# An antibody against the exposed strand and helix of Prp

The site considered here on Prp, the ribosomal-processing cysteine protease of Vagococcus fluvialis, poses a mixed chemical problem. Acidic side chains alternate with hydrophobic ones along an exposed strand, and a helix lies alongside. A binder has to cover the greasy surface without leaving carboxylates and backbone groups stripped of water and short of partners.

The target sequence is: MIKAIFNIDRNLQHLTTDFTYTIMGHANHGEYGHDIVCAAVSALTASISNELIKSVPEELQEVDFTDGFVRVKLKLPNELILKDTFKVNYSIKLFSMLLGNMKQLSNEYPLNVSFQSDVKINLDELIQDE

The starting antibody Fv is: VH: QVQLVQSGAEVKKPGASVKVSCKASGYNFTDHLMHWVRQAPGQGLEYMGWIYPEDGITNYAQKFQGRVTMTRDTSISTVYMEVRRLRSDDTAVYYCATSLPFLAVWGQGTLVTVSS VL: DIVMTQSPSSLSASVGDRVTITCRASQNILSFLHWYQHEPGKAPKLLIYAASNLAGGVTSRFSGSGSGTDFTLTISTLQPEDFATYYCLQQFFSPSTFGGGTKVDIK

Modelled complex:
């Protein structure tokens, strides 16, 4: 079973939001169906994580990245008076893309992917205008 | 302040077992992998594997599969690494490390000497 | 396992020299390559994470570059405290694997 866990923690005193994803699991002994799902999760997780590391390395607080376990936490400002709006919005879109795709995979492959999220807001509401 | 404090040096005979502890403080212990790395005298760093303290799942490098066991006690924020059926070439300094980020925080190391 | 080929295995240099150390991965590891400094009697110290990012508290004399399979650590102006062994580590494939190390000795 692959577990995909998404968390958001808004720090209103410091005007920042922490975005965390944890994606973990190991190959099922099932050969065909599980291998395809593991490949899809691995490719999506690696691509999005690599983009975050390239585009917002200073905002990454926590990174574990290995086959079978990925945890990434980034801290983004809620307001952009002193920050690059493009980087923040791009990061929120990458997080939203990973979240949405893992949710869809859990719906399509419920025996292979479990999805957990405390994200109760529409992430597009966090996208900031320039 | 993030800290990893390991148990003290050990001397063992071939065929025995050793269990090294690594106590964590200054961060959320269950959220992060704990990695183990060793260095034999005159050799490079050798990656051994990891444990996820939240649920205790482990991943071992192939060389150590079947001889190494990692466990944890979340009540005292401690990870244990045990090597069984010790050989003289298991003589090494053993390190725990955690990712804040990417194996940035290391324990002080534990020398394990295996001699007849 | 992914083989990390680190070169040179050792080098001799003087204070003030520019030093370049390379790692080559046997497969594409994107940017998941980290550099460590290891002095005898101490724990390894993270210098560079994810190919090019300077770790906190590390002097800017250290820099990293590369992606995919070819990676470089550079020490711009060697100082007395930089004589140590340097290791690369890949964390893209399980298990994580270290390079063989590069010992930097005083000339």
């Amino acid at each position: 079973m692959i577990k995909a866990i998404f968390n958001i923690d808004r720090n209103l005193q410091h005007l920042t939001t922490d975005f965390t994803y944890t994606i973990m699991g190991h190959a099922n002994h099932g050969e065909y169906g599980h291998d395809i799902v593991c490949a899809a999760v691995s490719a999506l997780t690696a691509s999005i994580s690599n983009e975050l590391i390239k585009s917002v390395p200073e905002e990454l607080q926590e990174v574990d990245f290995t086959d079978g376990f990925v945890r990434v936490k980034l801290k983004l400002p809620n307001e952009l008076i002193l920050k690059d709006t493009f980087k923040v919005n791009y990061s929120i879109k990458l997080f939203s893309m990973l979240l949405g795709n893992m949710k869809q995979l859990s719906n399509e492959y419920p025996l292979n992917v479990s999805f957990q999220s405390d994200v109760k807001i529409n992430l597009d509401e966090l996208i900031q205008d320039e | 302040q993030v800290q990893l404090v390991q148990s003290g040096a050990e001397v063992k005979k071939p065929g025995a077992s050793v269990k090294v502890s690594c106590k964590a403080s200054g961060y959320n212990f269950t959220d992060h992998l704990m990695h183990w790395v060793r260095q034999a005298p005159g050799q490079g760093l050798e990656y051994m594997g990891w444990i996820y303290p939240e649920d205790g799942i482990t991943n071992y490098a192939q060389k150590f599969q079947g001889r190494v066991t990692m466990t944890r006690d979340t009540s005292i924020s401690t990870v244990y690494m045990e090597v069984r059926r010790l050989r003289s070439d298991d003589t090494a300094v053993y390190y725990c490390a955690t990712s804040l980020p990417f194996l940035a925080v290391w324990g002080q190391g534990t020398l394990v000497t295996v001699s007849s | 396992d992914i083989v990390m080929t680190q070169s040179p295995s050792s080098l001799s240099a003087s204070v003030g020299d520019r030093v370049t150390i390379t790692c080559r991965a046997s497969q594409n590891i994107l940017s998941f390559l980290h550099w460590y400094q290891h002095e005898p009697g101490k724990a390894p110290k993270l210098l560079i994470y994810a190919a090019s990012n300077l770790a906190g508290g590390v002097t800017s004399r250290f820099s990293g570059s590369g992606s995919g399979t070819d990676f470089t650590l550079t020490i711009s102006t060697l100082q007395p405290e930089d004589f140590a062994t340097y290791y690369c580590l890949q964390q893209f494939f399980s298990p994580s694997t270290f390079g063989g190390g590069t010992k930097v000795d005083i000339k």

Every structure and outcome described here is a model's prediction, not an experimental result. Binder residues are marked HC or LC for heavy or light chain, and unmarked residues belong to the target. Numbering runs sequentially along each chain rather than by an antibody convention. Each mutant is compared with its parent, the best design so far.

At the start, HC Phe102 makes a backbone hydrogen bond to Val63 in the strand. The heavy chain also covers Phe69, while the light chain covers Phe65 and the helix.

## The surfaces around Phe69 and Phe65

Introduce methionine in place of HC Leu33 and isoleucine in place of LC Asn53, and what you get is a steep decline in predicted binding. In the parent, the leucine lies against Asp64 and Phe69, and the asparagine against Pro57. Flexible methionine may fill the leucine's space poorly, but the mutant has no reliable bound structure to check this against.

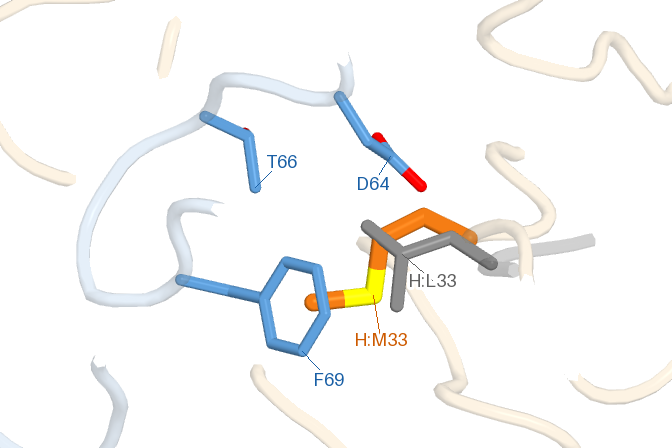
Methionine in place of HC Leu33 near Asp64, Thr66 and Phe69, with the old side chain gray, the new one orange and target residues blue. Only one of the repeated predictions is pictured each time, with dashes for its possible hydrogen bonds; the text follows the consensus of the predictions, so the two can differ.

With isoleucine in place of LC Leu30 and phenylalanine in place of LC Gln91, the modelled affinity seems far lower than the parent's. The leucine rests on Asn50, while the glutamine only grazes Phe65 and Thr66. A ring could crowd the strand there, though this mutant cannot be placed with confidence.

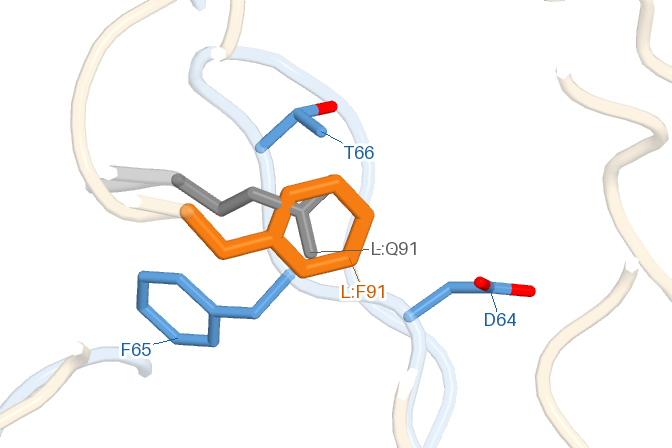
Phenylalanine in place of LC Gln91, beside Asp64, Phe65 and Thr66.

Engineered into the parent, asparagine in place of HC Asp31 and isoleucine in place of HC Tyr52 greatly loosen predicted binding. The aspartate forms a salt bridge with Arg71, and the tyrosine covers Met24 and Phe69. The new contacts are uncertain, but losing either the charge or the broad aromatic face could be costly.

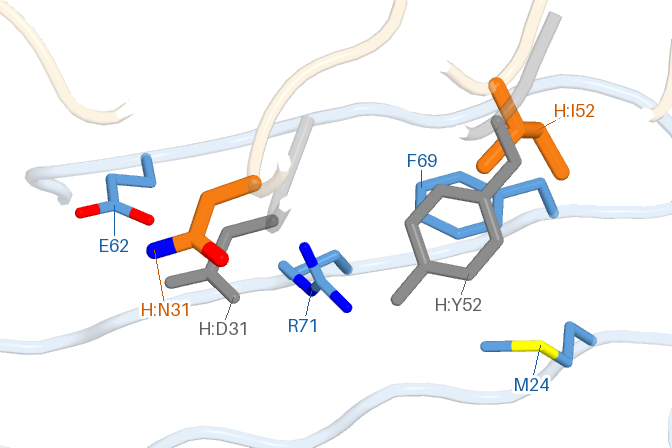
Asparagine in place of HC Asp31 and isoleucine in place of HC Tyr52, with Met24, Glu62, Phe69 and Arg71.

The computed effect of methionine in place of HC Tyr52 and valine in place of LC Phe32 is strongly negative. LC Phe32 spans helix and strand, touching Asn50, Ile53 and Phe65, and valine is probably too short to do so. The ring over Met24 and Phe69 goes too, and no convincing complex emerges.

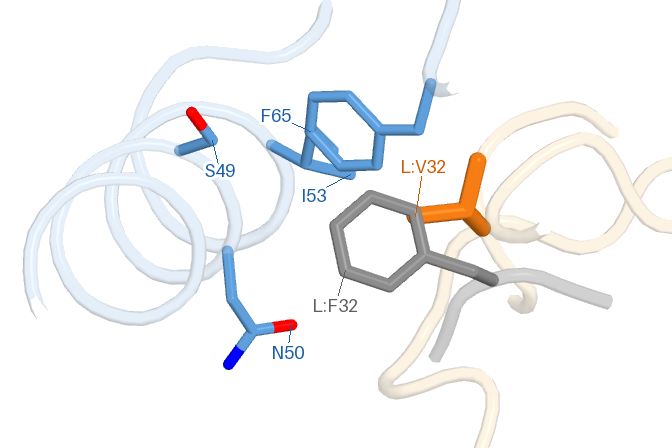
Valine in place of LC Phe32, facing Ser49, Asn50, Ile53 and Phe65.

## The loops along the acidic strand

Here glycine in place of HC Pro101 and arginine in place of LC Ser94 lower predicted binding. The proline sits on Val63 and the serine on Asp67. Arginine might complement that acid, but the mutant finds no dependable orientation, so there is no evidence of a salt bridge. Glycine may also slacken the heavy-chain loop.

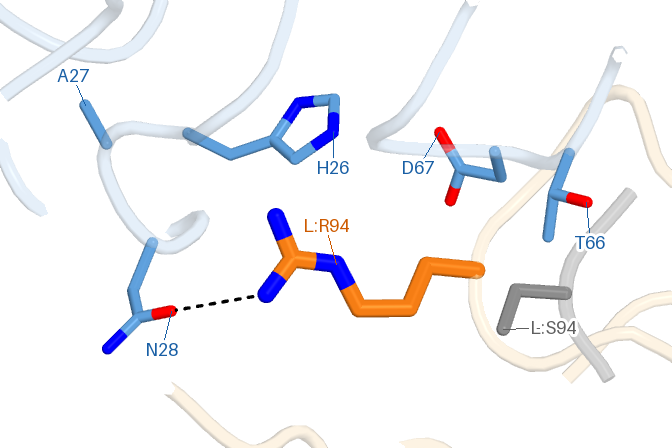
Arginine in place of LC Ser94, near His26, Asn28, Thr66 and Asp67.

Asparagine in place of HC His32 and leucine in place of LC Phe92 leave the antibody a stronger predicted binder. The histidine hydrogen-bonds to Glu62 and Asp64, whereas the asparagine keeps only Glu62. HC His35 now takes up Asp64, and HC Ser99 gains a backbone hydrogen bond with Val63. The leucine retains Phe65 but loses Ala46. The rearranged polar network may explain the gain, though neither mutation is tested alone. Both enter the parent.

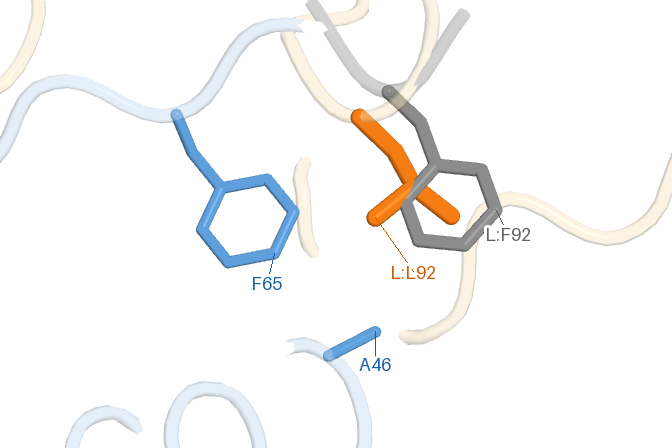
Leucine in place of LC Phe92, beside Ala46 and Phe65.

Introduce isoleucine in place of HC Leu33 and leucine in place of HC Tyr52, and you get a large decline in modelled binding. Both still touch Phe69, and there is even a new backbone hydrogen bond from HC Ile33 to Asp64 and a salt bridge from HC Glu54 to Arg71. However, HC Leu52 misses Met24, HC Asp31 no longer rests on Arg71, and the newly acquired bonds of HC His35 and HC Ser99 disappear. Altered shapes over Phe69 apparently disturb the neighboring network.

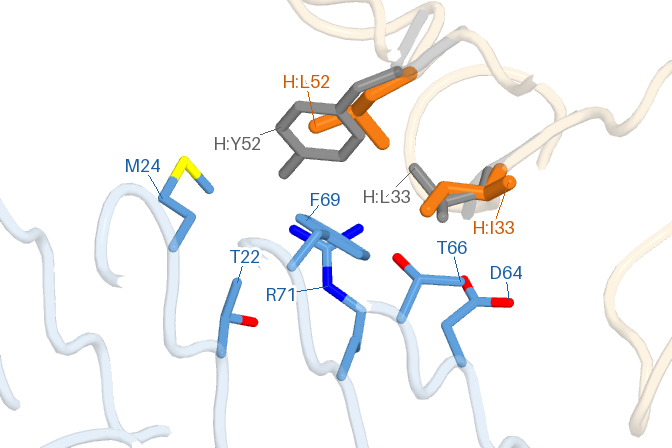
Isoleucine in place of HC Leu33 and leucine in place of HC Tyr52, with Met24, Asp64, Phe69 and Arg71.

With tyrosine in place of HC Ser99 and phenylalanine in place of LC Tyr49, predicted affinity appears far below the parent's. The serine hydrogen-bonds to Asp64 and the Val63 backbone, where a large ring probably has little room. The framework tyrosine bonds to the Pro57 backbone, and phenylalanine lacks its hydroxyl. Without a trustworthy complex, either could be responsible.

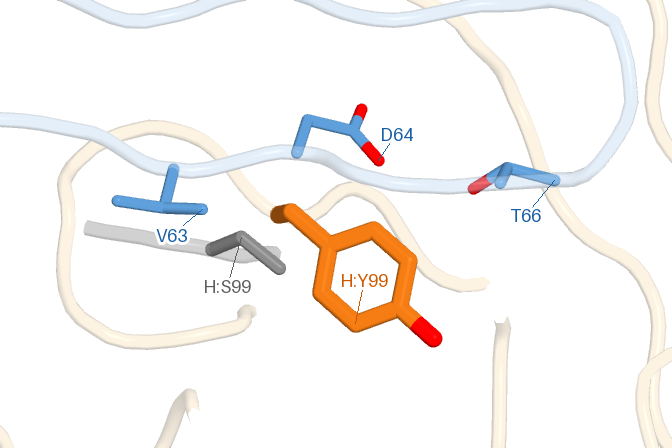
Tyrosine in place of HC Ser99, near Val63, Asp64 and Thr66.

## The third light-chain loop and the rim

Engineered into the parent, phenylalanine in place of LC Leu92 and glycine in place of LC Pro95 tighten predicted binding. The restored phenylalanine touches Phe65 as the leucine does, and the glycine brushes Thr66 and Asp67, where proline has no steady contact. The larger changes are nearby: LC Phe93 gains Ser42 and Ala46, LC Leu30 reaches Ala46, and LC Ser94 leaves Asp67. Added flexibility may let the loop settle against the helix. This mutant becomes the parent.

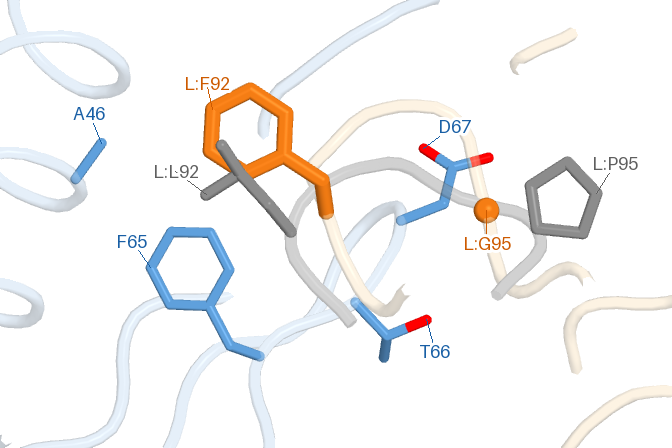
Phenylalanine in place of LC Leu92 and glycine in place of LC Pro95, with Ala46, Phe65, Thr66 and Asp67.

The effect of alanine in place of HC Ile57 and isoleucine in place of LC Phe93 on computed binding is about neutral. Neither side chain at HC position 57 steadily touches the target. LC Ile93 gives up Ser42 and Ala46 but keeps Phe65, which may be hydrophobic contact enough. The parent is retained.

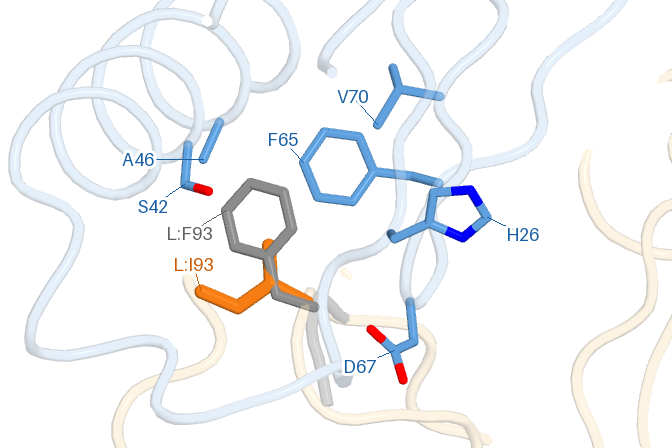
Isoleucine in place of LC Phe93, near Ser42, Ala46 and Phe65.

Here lysine in place of HC Ala104, again with isoleucine in place of LC Phe93, keeps predicted binding roughly steady. The lysine, like the alanine, has no lasting contact, and the isoleucine holds Ser42 and Phe65. LC Phe32 gains Ser49 and LC Phe92 takes over Ala46, perhaps offsetting the lost backbone bond between HC Ser99 and Val63. Neither mutation is kept.

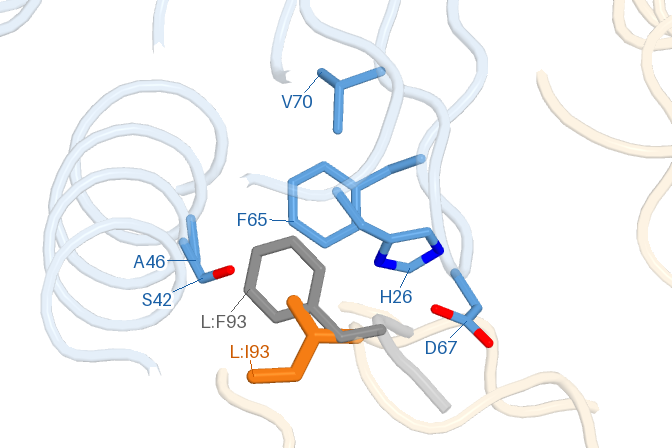
Isoleucine in place of LC Phe93, among His26, Ser42, Ala46, Phe65 and Val70.

Threonine in place of HC Asn28, with isoleucine in place of LC Phe93, leaves a weaker predicted binder. The isoleucine keeps only Phe65, while LC Phe32 gains Ser49. Since isoleucine is tolerated in the other pairings, suspicion falls on the threonine. Yet HC position 28 has no steady contact before or after, so the contacts do not explain the decline.

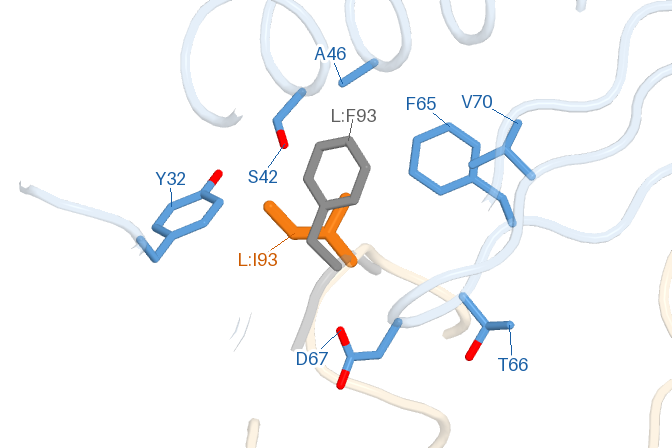
Isoleucine in place of LC Phe93, with Tyr32, Ser42, Ala46 and Phe65 of the target.

Introduce histidine in place of HC Asn59 and aspartate in place of LC Ala50, and expected binding falls sharply. The asparagine skims Asp67, and the alanine skims Ile53. A carboxylate beside that hydrophobic side chain could be expensive to desolvate, but the mutant's placement is too uncertain to confirm it.

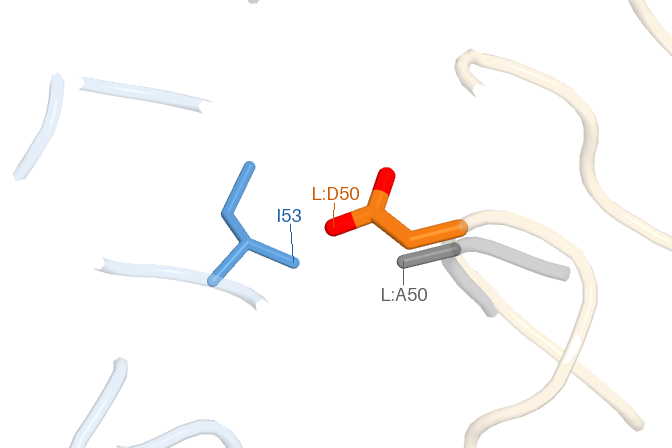
Aspartate in place of LC Ala50 beside Ile53, with the mutant laid onto the parent's pose.

## The strand from Glu62 to Thr66

With alanine in place of HC Ile57 and threonine in place of LC Ser96, modelled affinity seems higher than the parent's. The serine only brushes Thr66, whereas the threonine hydrogen-bonds to it. HC Asn59 now bonds to Asp67 and LC Gln91 to Asp64, and LC Phe92 reaches Ala46. The alanine makes no steady contact and belonged to a neutral pair earlier, so threonine is the likelier contributor, perhaps because its methyl orients the hydroxyl. It is not tested alone, and both mutations are carried forward.

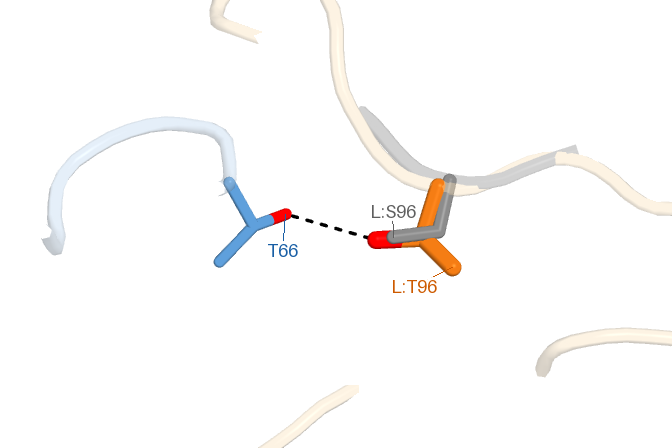
Threonine in place of LC Ser96, beside Thr66.

Engineered into this parent, isoleucine in place of LC Ala50 and phenylalanine in place of LC Gln91 severely loosen predicted binding. The isoleucine leans on Ile53, but HC Phe102 loses its own contact there. The new phenylalanine replaces a hydrogen bond to Asp64 with nonpolar contact, a poor trade for a carboxylate. HC Asn59 also releases Asp67, and an added bond from HC Ser99 to the Val63 backbone apparently cannot compensate.

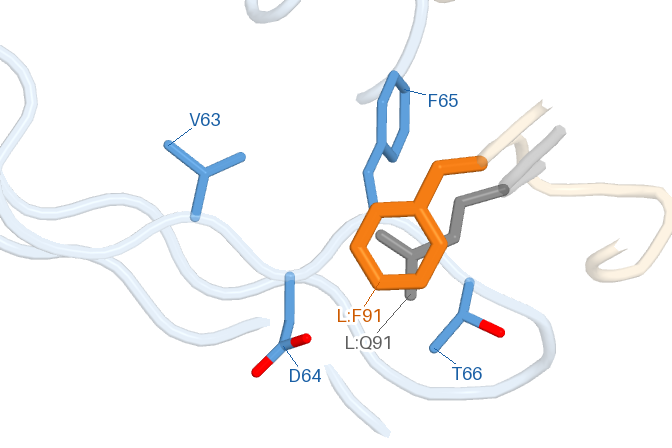
Phenylalanine in place of LC Gln91, along Val63, Asp64, Phe65 and Thr66.

The effect of phenylalanine in place of HC Tyr52 and threonine in place of HC Pro101 on predicted binding is negative. The ring still covers Met24 and Phe69, and threonine still meets Val63. Elsewhere, HC Leu100 gains a backbone bond to Val63, HC Phe102 meets Asp64 and HC Trp50 meets Gly68, but HC Asn32 loses Glu62 and HC Leu33 loses Asp64. Those losses may outweigh the gains, although the contacts do not settle it.

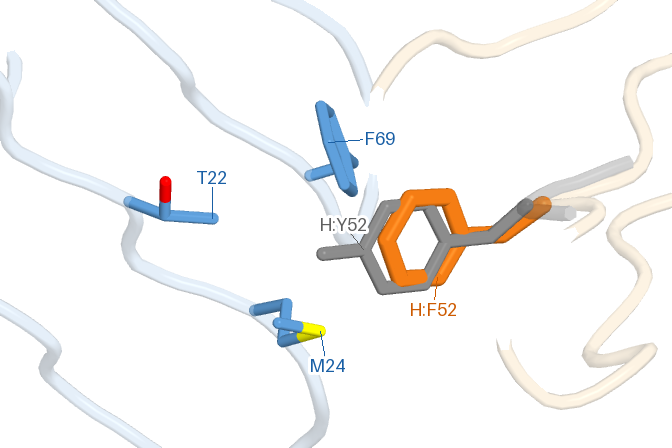
Phenylalanine in place of HC Tyr52, near Thr22, Met24 and Phe69.

Here lysine in place of HC Ser99 and asparagine in place of HC Pro101 lower computed binding. The lysine forms a salt bridge with Glu62 but gives up the serine's bonds to Val63 and Asp64, and the asparagine touches Asp64 instead of Val63. HC Trp50 gains Gly68, while HC Asn32 loses Glu62 and HC Asp31 stops resting on Arg71. A charge pair seems a poor substitute for the close polar fit.

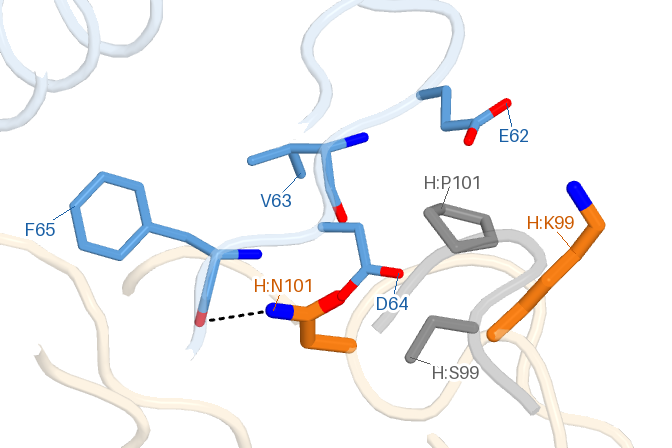
Lysine in place of HC Ser99 and asparagine in place of HC Pro101 along Glu62 to Phe65, with the parent laid onto the mutant's pose.

## The whole interface

The best design carries asparagine in place of HC His32, alanine in place of HC Ile57, glycine in place of LC Pro95 and threonine in place of LC Ser96. It is predicted to bind far better than the start, and its interface is modelled with confidence.

Its sequence is: VH: QVQLVQSGAEVKKPGASVKVSCKASGYNFTDNLMHWVRQAPGQGLEYMGWIYPEDGATNYAQKFQGRVTMTRDTSISTVYMEVRRLRSDDTAVYYCATSLPFLAVWGQGTLVTVSS VL: DIVMTQSPSSLSASVGDRVTITCRASQNILSFLHWYQHEPGKAPKLLIYAASNLAGGVTSRFSGSGSGTDFTLTISTLQPEDFATYYCLQQFFSGTTFGGGTKVDIK

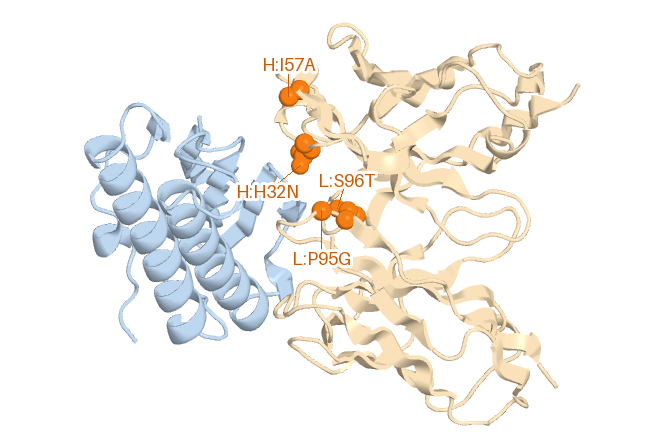
The final complex, with the target pale blue, the binder pale orange and side chains that differ from the start as orange spheres.

The predictions favor a binder that pairs with the target's backbone, through HC Ser99 and HC Phe102 at Val63 and through LC Phe92 at Phe65 and Asp67. Around these they favor modest polar side chains: HC Asn32 for Glu62, HC His35, HC Ser99 and LC Gln91 for Asp64, LC Thr96 for Thr66, and HC Asn59 for Asp67.

The flanks favor hydrophobic, largely aromatic cover. HC Leu33, HC Trp50 and HC Tyr52 surround Phe69, while LC Phe32, LC Phe92 and LC Phe93 bridge Phe65 and the helix, possibly helped by flexibility at LC Gly95. LC position 93 can also accept isoleucine.

Because the mutations come in pairs, the cautions are inferences. The predictions argue against replacing HC Leu33, HC Tyr52 or HC Pro101, shrinking LC Phe32, enlarging HC Ser99 or LC Ala50, and putting a nonpolar ring where LC Gln91 meets Asp64.